# Side-chain swaps in a nanobody against a putative gamma-glutamylcyclotransferase

The target was a putative gamma-glutamylcyclotransferase from Chlorellaceae.

Target sequence: MVVLPSRSGIDLGSERLRHRFTIGWALMTDIFVYGTLQYPEVLRALIGRVPDLTPATLTGYRRYCVSQQVFPAIIPGEADDSVKGYTLYGLNAHEVKVMDEFESEEYVKTAGAVLNAETGRPESVLYYVWHPSLESQLERRSWSPEAFREQHLQAYTKMCIEFAAELRSRAQW

Starting nanobody, numbered sequentially along the chain: EVQLVESGGGLVQTGDSLRLSCAASGSTEGIYLMAWFRQAPGKQRELVARVWLSGLTRYADFAKVRFTISRDTAKQTVYLQMSSLRPEDTAVYYCAVKTLDGTYWGQGTQVTVSS

Here is the predicted structure of the unmutated complex.
């Protein structure tokens, strides 16, 4: 009885349209990344491809080093603070699940907007914000993408390959 | 370089519980995986459990019900809670970690479970 207006008066149009858009056809996600996930090597290791991506800026946040870690986190900052990164386009549900598992409980997936650096226009995205209860684990110094690339990217990518294998139940020690 | 110190082993009876601890010190930046292994007399070393920095855990089949791995990130310490111990759990238990710079092992702690 999927589309039956079994009555006197009928109003099927708007209900039918809402139904079609809720079937998961629109379950593609754009994610802003600002840390280790912005590198093609890491993306390929975790989700098997490099999505389309464009430089972008998230305003109102600051990016810090995480104590004793090589990766960064963001927390809310002043209105004129900003974080440069990339928007990844068109992630499917499986790819988002892999990224959520990789970020785990320390980050909160958050909805907002970034400025597309090529068009200058705002775009709706998701991004990972450090859990507020864990702010004491952040150092008050900026994280350097260049230093990470030079010093850690290769070894970090190998770790990401291992993590992806663990999710497939194929990890070796 | 990372140094690992295990503790909590000992002699116990069948059915008892034990909690093993392993504290990491030194250059602990970049630890991403912590694990417990064991080696019984005459057998090869085998994985017991591991925990990723993300919190993801994995257990050997024999450990899934009776053992729990956990970590305290602030202390850079990994734990193995062992319950319902059996004589076949008798082994030297080793802590291991993977870092971005390499893999490190502890010296081991003896667990002996008597009938």
């Amino acid at each position: 009885m999927v589309v039956l207006p079994s009555r006197s008066g009928i109003d099927l149009g708007s209900e039918r349209l809402r139904h079609r858009f809720t079937i998961g056809w629109a379950l593609m996600t754009d994610i802003f990344v600002y840390g280790t996930l912005q590198y093609p090597e890491v993306l390929r290791a975790l989700i098997g491809r490099v999505p389309d991506l464009t430089p972008a800026t998230l305003t109102g946040y600051r990016r810090y080093c995480v104590s004793q870690q090589v990766f960064p986190a963001i927390i809310p900052g002043e209105a004129d603070d900003s974080v440069k990164g990339y928007t990844l386009y068109g992630l499917n549900a499986h790819e988002v699940k892999v990224m959520d598992e990789f970020e785990s409980e320390e980050y909160v997936k958050t909805a907002g907007a970034v400025l597309n650096a090529e068009t200058g226009r705002p775009e709706s995205v998701l991004y990972y914000v450090w859990h507020p209860s864990l702010e004491s684990q952040l150092e008050r110094r900026s994280w350097s993408p260049e230093a990470f690339r030079e010093q850690h990217l290769q070894a970090y990518t190998k770790m990401c390959i291992e993590f992806a294998a663990e999710l497939r139940s194929r990890a070796q020690w | 370089e990372v140094q690992l110190v295990e503790s909590g082993g000992g002699l116990v009876q069948t059915g008892d519980s034990l909690r093993l601890s392993c504290a990491a010190s030194g250059s602990t930046e970049g630890i991403y995986l912590m694990a417990w292994f064991r080696q019984a007399p005459g057998k090869q070393r085998e994985l017991v459990a591991r925990v990723w920095l993300s919190g993801l855990t994995r257990y050997a089949d024999f450990a899934k019900v009776r053992f729990t791995i956990s970590r305290d990130t602030a202390k850079q310490t990994v734990y193995l809670q062992m319950s319902s111990l059996r004589p076949e759990d008798t082994a030297v238990y080793y802590c291991a970690v993977k870092t971005l710079d390499g893999t490190y092992w502890g010296q081991g702690t003896q667990v002996t479970v008597s009938s």

All structures and binding outcomes here were predicted by computation, and none was measured.

## 1. Leucine in place of Glu29, serine in place of Arg58

In this mutant, predicted recognition of the target improved over the starting design. In CDR1, Glu29 had rested against target Gln68, whereas leucine also reached Gln69 and Val70, plausibly suiting the nonpolar valine better. In CDR2, serine traded arginine's salt bridge to target Glu166 for a hydrogen bond.

Elsewhere, binder Leu56 and Thr57 gained contact with target Arg170, while binder Leu33, Ala35 and Phe37 left target Trp173. Both swaps were carried forward, and neither could be credited alone.

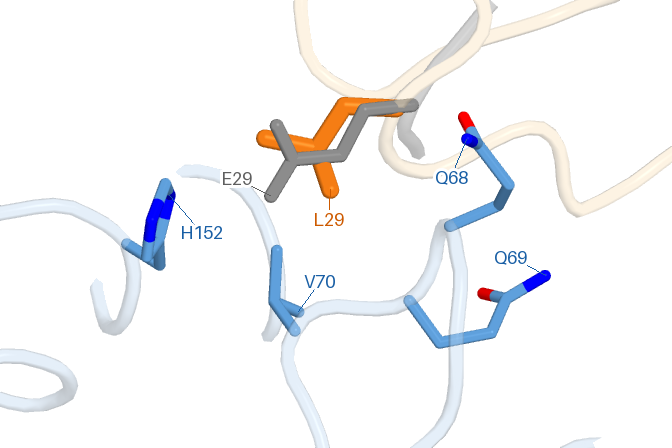
Leucine (orange) in place of Glu29 (gray), with target Gln68, Gln69, Val70 and His152 in blue. Dashes in these pictures mark polar contacts in a single prediction; the discussion ignores those that don't recur across predictions.

## 2. Arginine in place of Tyr32, phenylalanine in place of Leu56

The prediction for this pair was a large impairment. Tyr32 in CDR1 had lain against target Met159 and hydrogen-bonded to Glu162, while Leu56 in CDR2 had nestled among target Glu101, Phe163, Leu167 and Arg170. The mutant could not be placed reliably, so lost tyrosine packing and crowding by phenylalanine were only possible explanations.

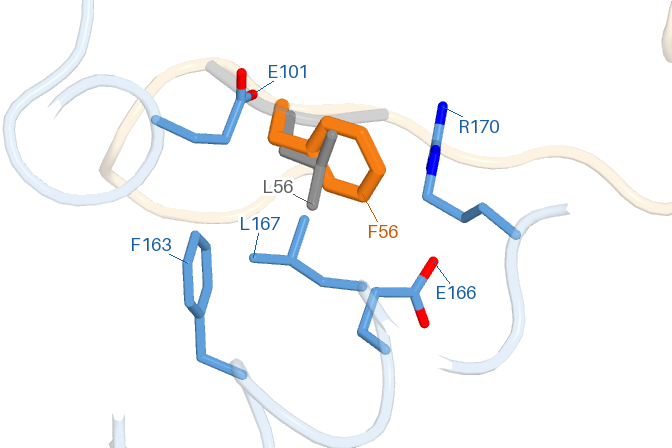
Phenylalanine in place of Leu56, overlaid on the earlier pose near target Phe163, Leu167 and Arg170.

## 3. Aspartate in place of Tyr32, isoleucine in place of Leu56

Relative to the best design so far, these swaps made the modelled interaction much weaker. No trustworthy arrangement of the complex emerged. Aspartate may have been repelled by target Glu162, the tyrosine's former partner, and isoleucine, which branches nearer the backbone, may have fitted leucine's site poorly.

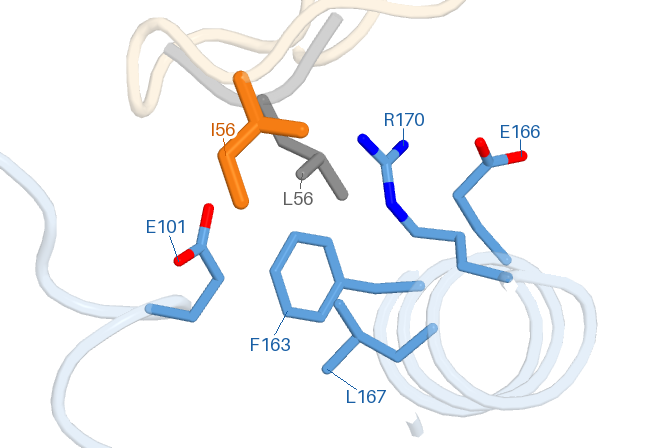
Isoleucine in place of Leu56, overlaid on the earlier pose near target Phe163, Leu167 and Arg170.

## 4. Aspartate in place of Ser54, phenylalanine in place of Leu56

Predicted binding deteriorated sharply after these CDR2 swaps. Ser54 had touched target Phe102 and Phe163 and made a backbone hydrogen bond to Ser104. The mutant's position was too uncertain to show new contacts. Burying a charge beside aromatic rings could have been costly, but phenylalanine at 56 had also featured in the losing second mutant.

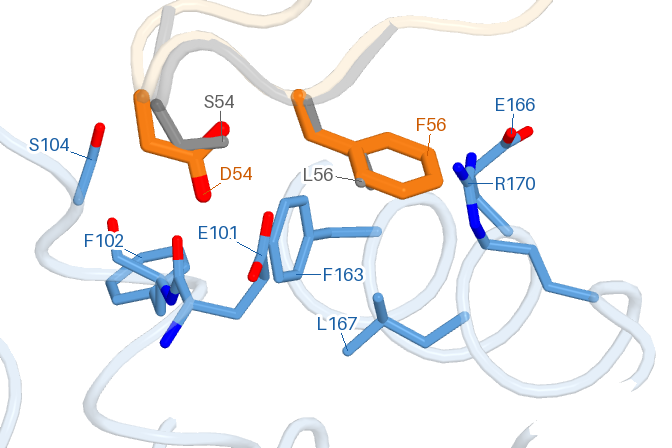
Aspartate in place of Ser54 and phenylalanine in place of Leu56, overlaid on the earlier pose near target Phe102, Ser104 and Phe163.

## 5. Glutamate in place of Gly30, threonine in place of Ser54

In this mutant, computed recognition was far poorer than in the best design so far. Glu30 in CDR1 kept glycine's backbone hydrogen bond to target Gln68 and added packing and a hydrogen bond with Gln69. Thr54 still touched target Phe163 and Ser104, but lost Phe102 and the hydrogen bond to Ser104.

Binder Thr28 also lost target Gln68, and binder Leu29 lost Gln68 and Gln69. These losses may have outweighed gains such as a backbone hydrogen bond from binder Ser27 to target Gln68.

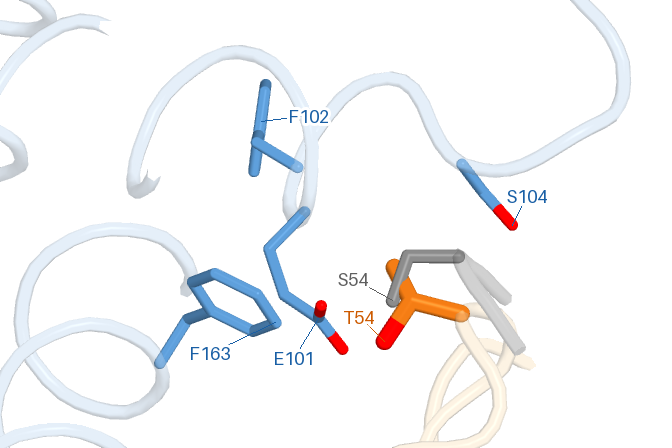
Threonine in place of Ser54, with target Phe102, Ser104 and Phe163.

## 6. Phenylalanine in place of Trp52, valine in place of Leu100

A severe impairment was predicted for this pair. Trp52 in CDR2 had spanned target Glu162, Phe163 and Glu166, and Leu100 in CDR3 had met target Val70 and Ala155. Both replacements were smaller and may have left gaps, though there was no dependable model to confirm it.

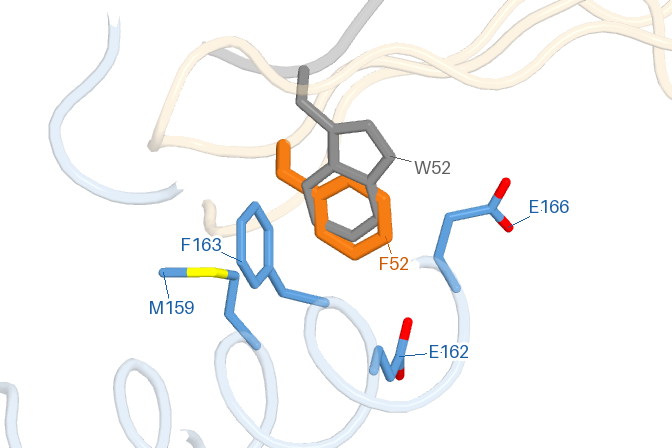
Phenylalanine in place of Trp52, with target Met159, Glu162, Phe163 and Glu166.

## 7. Methionine in place of Ser54, isoleucine in place of Thr57

Relative to the best design so far, these CDR2 swaps made the predicted interaction stronger. Met54 kept serine's contacts with target Phe102, Phe163 and Ser104, and Ile57 kept the backbone hydrogen bond to target Arg170. Methionine often sits well against aromatic rings, but the unchanged contacts did not explain the gain. Both swaps were carried forward.

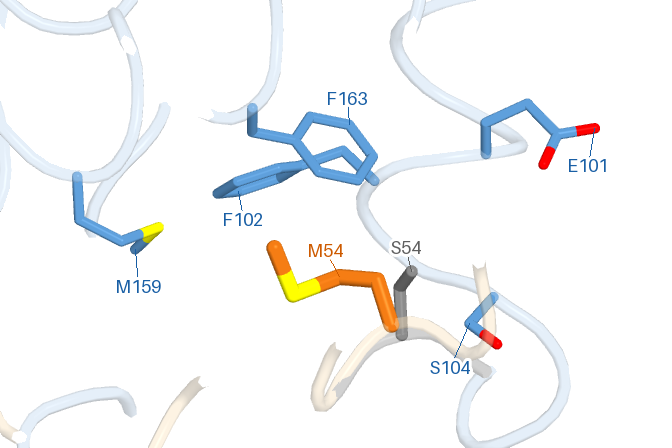
Methionine in place of Ser54, with target Phe102, Ser104, Met159 and Phe163.

## 8. Threonine in place of Arg50, lysine in place of Leu100

Modelled binding deteriorated greatly after these swaps. Arg50 in CDR2 had formed a salt bridge with target Glu166, and Leu100 had lain against target Val70, Ala155 and Tyr156. The mutant found no convincing placement, perhaps because threonine could not replace the bridge or because lysine brought charge to a largely nonpolar patch.

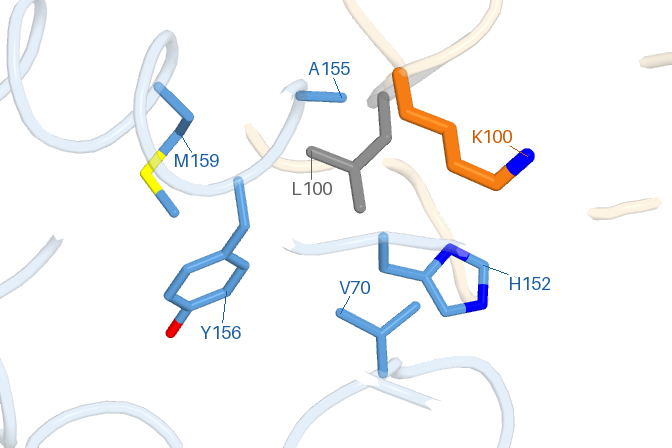
Lysine in place of Leu100, overlaid on the earlier pose near target Val70, Ala155 and Tyr156.

## 9. Arginine in place of Trp52, asparagine in place of Lys98

Here, predicted recognition was far poorer than in the best design so far. Trp52 had covered target Met159, Glu162, Phe163 and Glu166, and Lys98 in CDR3 had made a salt bridge to Glu162. The new contacts could not be established. Despite the nearby acids, arginine may have been a poor substitute for a broad ring, and asparagine removed a complementary charge.

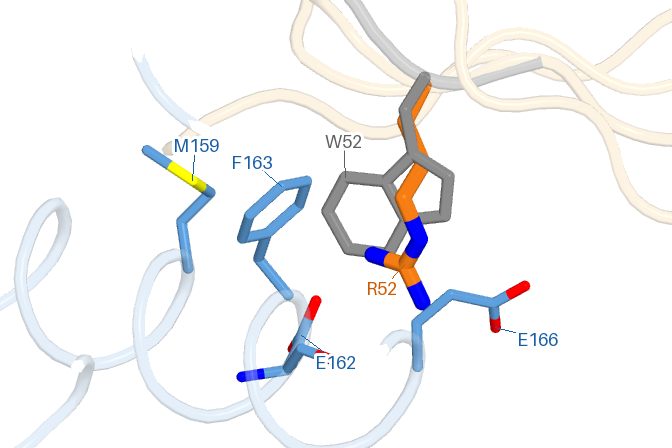
Arginine in place of Trp52, overlaid on the earlier pose near target Met159, Glu162, Phe163 and Glu166.

## 10. Glutamate in place of Gly30, tryptophan in place of Tyr32

The expected effect of these CDR1 swaps was a large impairment. Gly30 had bonded backbone to backbone with target Gln68, and Tyr32 had engaged target Met159 and Glu162. No reliable complex resulted. The loop may have needed glycine's flexibility, or tryptophan may have been too bulky.

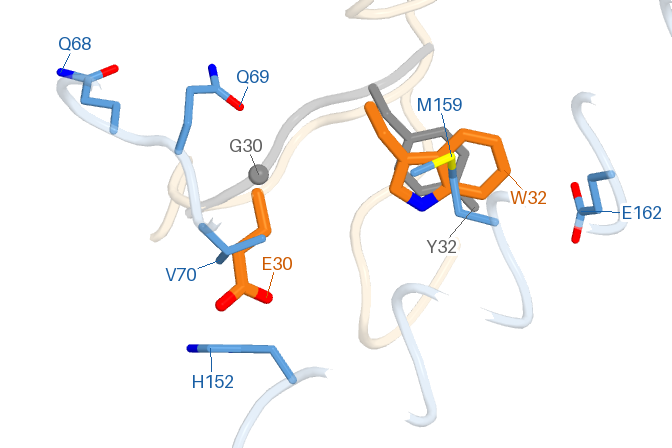
Tryptophan in place of Tyr32 and glutamate in place of Gly30, with target Gln68, Gln69, Met159 and Glu162.

## 11. Asparagine in place of both Gly30 and Leu100

Compared with the best design so far, this pair made the computed interaction much weaker. Asn30 touched target Val70 but lost the backbone bond to Gln68. Polar Asn100 retained target Ala155 while giving up Val70 and Tyr156. New contacts elsewhere, including a hydrogen bond from binder Trp52 to target Glu166, apparently did not compensate.

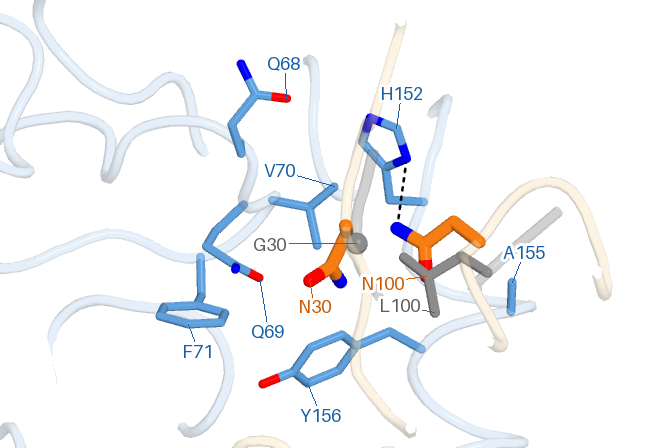
Asparagine in place of Leu100 and Gly30, with target Gln68, Val70, Ala155 and Tyr156.

## 12. Serine in place of both Met54 and Lys98

Predicted binding remained comparable after these swaps. Ser54 kept target Phe163 but lost Phe102 and Ser104, and Ser98 offered no lasting contact to replace the salt bridge with target Glu162. This suggested that neither methionine nor lysine was essential. The swaps were not adopted.

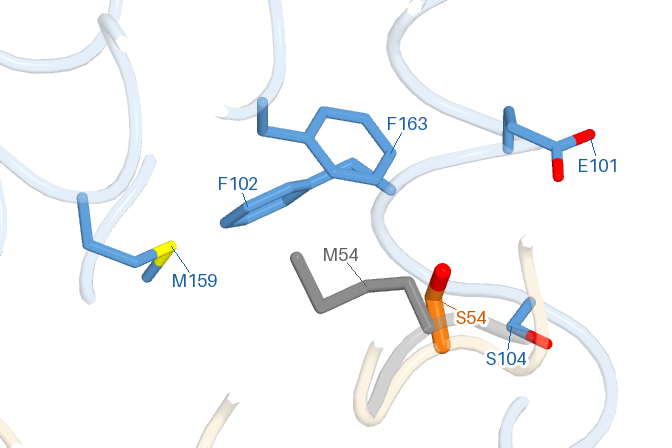
Serine in place of Met54, with target Phe102, Ser104 and Phe163.

## 13. Phenylalanine in place of Ile31, arginine in place of Leu53

In this mutant, modelled recognition improved over the best design so far. Ile31 in CDR1 had only grazed target Gln69, whereas Phe31 hydrogen-bonded to it through the backbone. In CDR2, Arg53 preserved leucine's packing against target Phe71 and added a salt bridge to Glu106. Arginine's long stem and charged tip plausibly suited that pairing, although its effect was not isolated. Both swaps were carried forward.

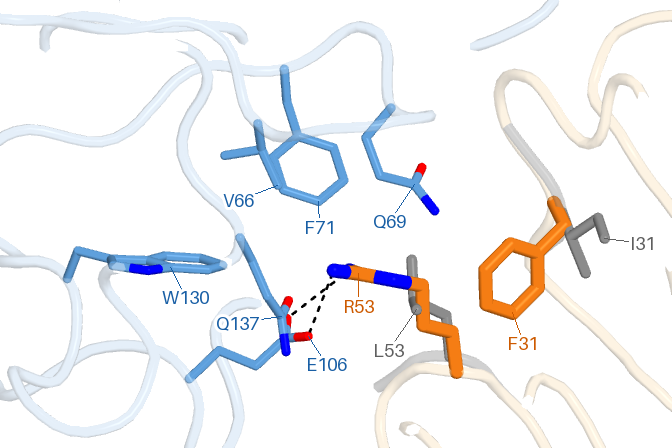
Arginine in place of Leu53 and phenylalanine in place of Ile31, with target Gln69, Phe71 and Glu106.

## 14. Phenylalanine in place of Arg53, glutamate in place of Ser58

The prediction for these swaps was a major impairment. Phe53 lay against target Gln69 and Phe71 but lost the salt bridge to Glu106, which paired with binder Arg71 instead. Ser58 had only brushed target Glu166 and Arg170, and glutamate now put a negative charge close to Glu166, probably causing repulsion.

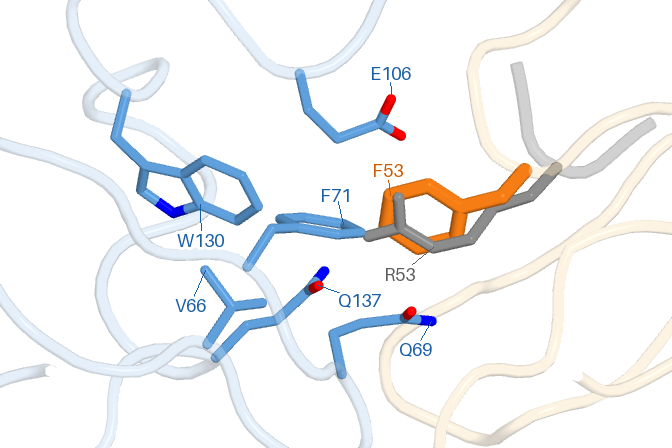
Phenylalanine in place of Arg53, with target Gln69, Phe71 and Glu106.

## 15. Valine in place of both Thr28 and Leu100

Relative to the best design so far, these swaps made the predicted interaction weaker. Val28 in CDR1 lacked threonine's hydroxyl and lost the hydrogen bond to target Gln68. The shorter Val100 lost target Val70 and scarcely reached Ala155 and Tyr156, suggesting that hydrophobicity without reach was insufficient there.

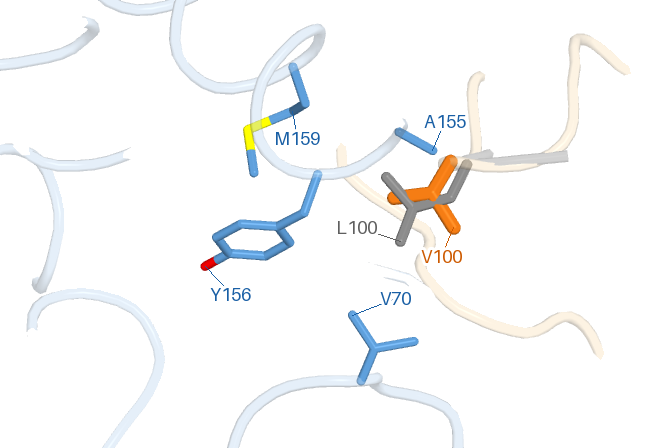
Valine in place of Leu100, with target Val70, Ala155 and Tyr156.

## 16. Proline in place of Thr28, leucine in place of Phe31

Computed binding remained comparable after these swaps. Leu31 kept the backbone hydrogen bond to target Gln69, so the ring seemed dispensable. Pro28 lost the hydrogen bond to target Gln68 without evident cost, hinting that position 100 had mattered more in the previous mutant. Neither swap was adopted.

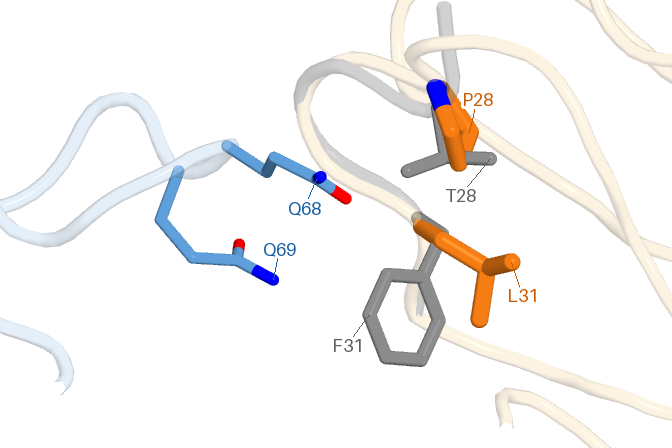
Leucine in place of Phe31 and proline in place of Thr28, with target Gln68 and Gln69.

## What this target wants from a binder

The best design overall was mutant 13, which carried Leu29, Phe31, Arg53, Met54, Ile57 and Ser58. Its interface was modelled with confidence, and its predicted binding was far better than that of the starting design.

Final sequence: EVQLVESGGGLVQTGDSLRLSCAASGSTLGFYLMAWFRQAPGKQRELVARVWRMGLISYADFAKVRFTISRDTAKQTVYLQMSSLRPEDTAVYYCAVKTLDGTYWGQGTQVTVSS

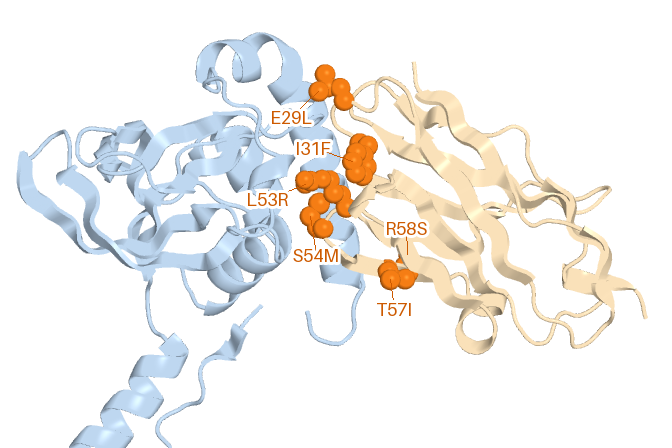
The final complex, with the target pale blue, the binder pale orange and side chains that differ from the start as orange spheres.

Because swaps came in pairs, preferences at single positions remained inferences. Along the target helix bearing Met159, Glu162, Phe163 and Glu166, the predictions favored keeping the binder's aromatic Tyr32 and Trp52, aliphatic Leu56 and positive Arg50. They also favored a nonpolar side chain with leucine's reach at 100, facing target Val70, Ala155 and Tyr156.

Against the target loop from Gln68 to Phe71, they favored nonpolar Leu29, flexible Gly30 and a backbone hydrogen bond from position 31, with binder Arg53 linking target Phe71 and Glu106. Binder positions 28, 31 and 98 appeared more tolerant, and 54 accepted methionine or serine.

The predictions disfavored mutants that replaced Gly30, Tyr32, Trp52 or Leu56, shortened Leu100 or made it polar, put aspartate or threonine at 54, or placed an acid beside target Glu162 or Glu166.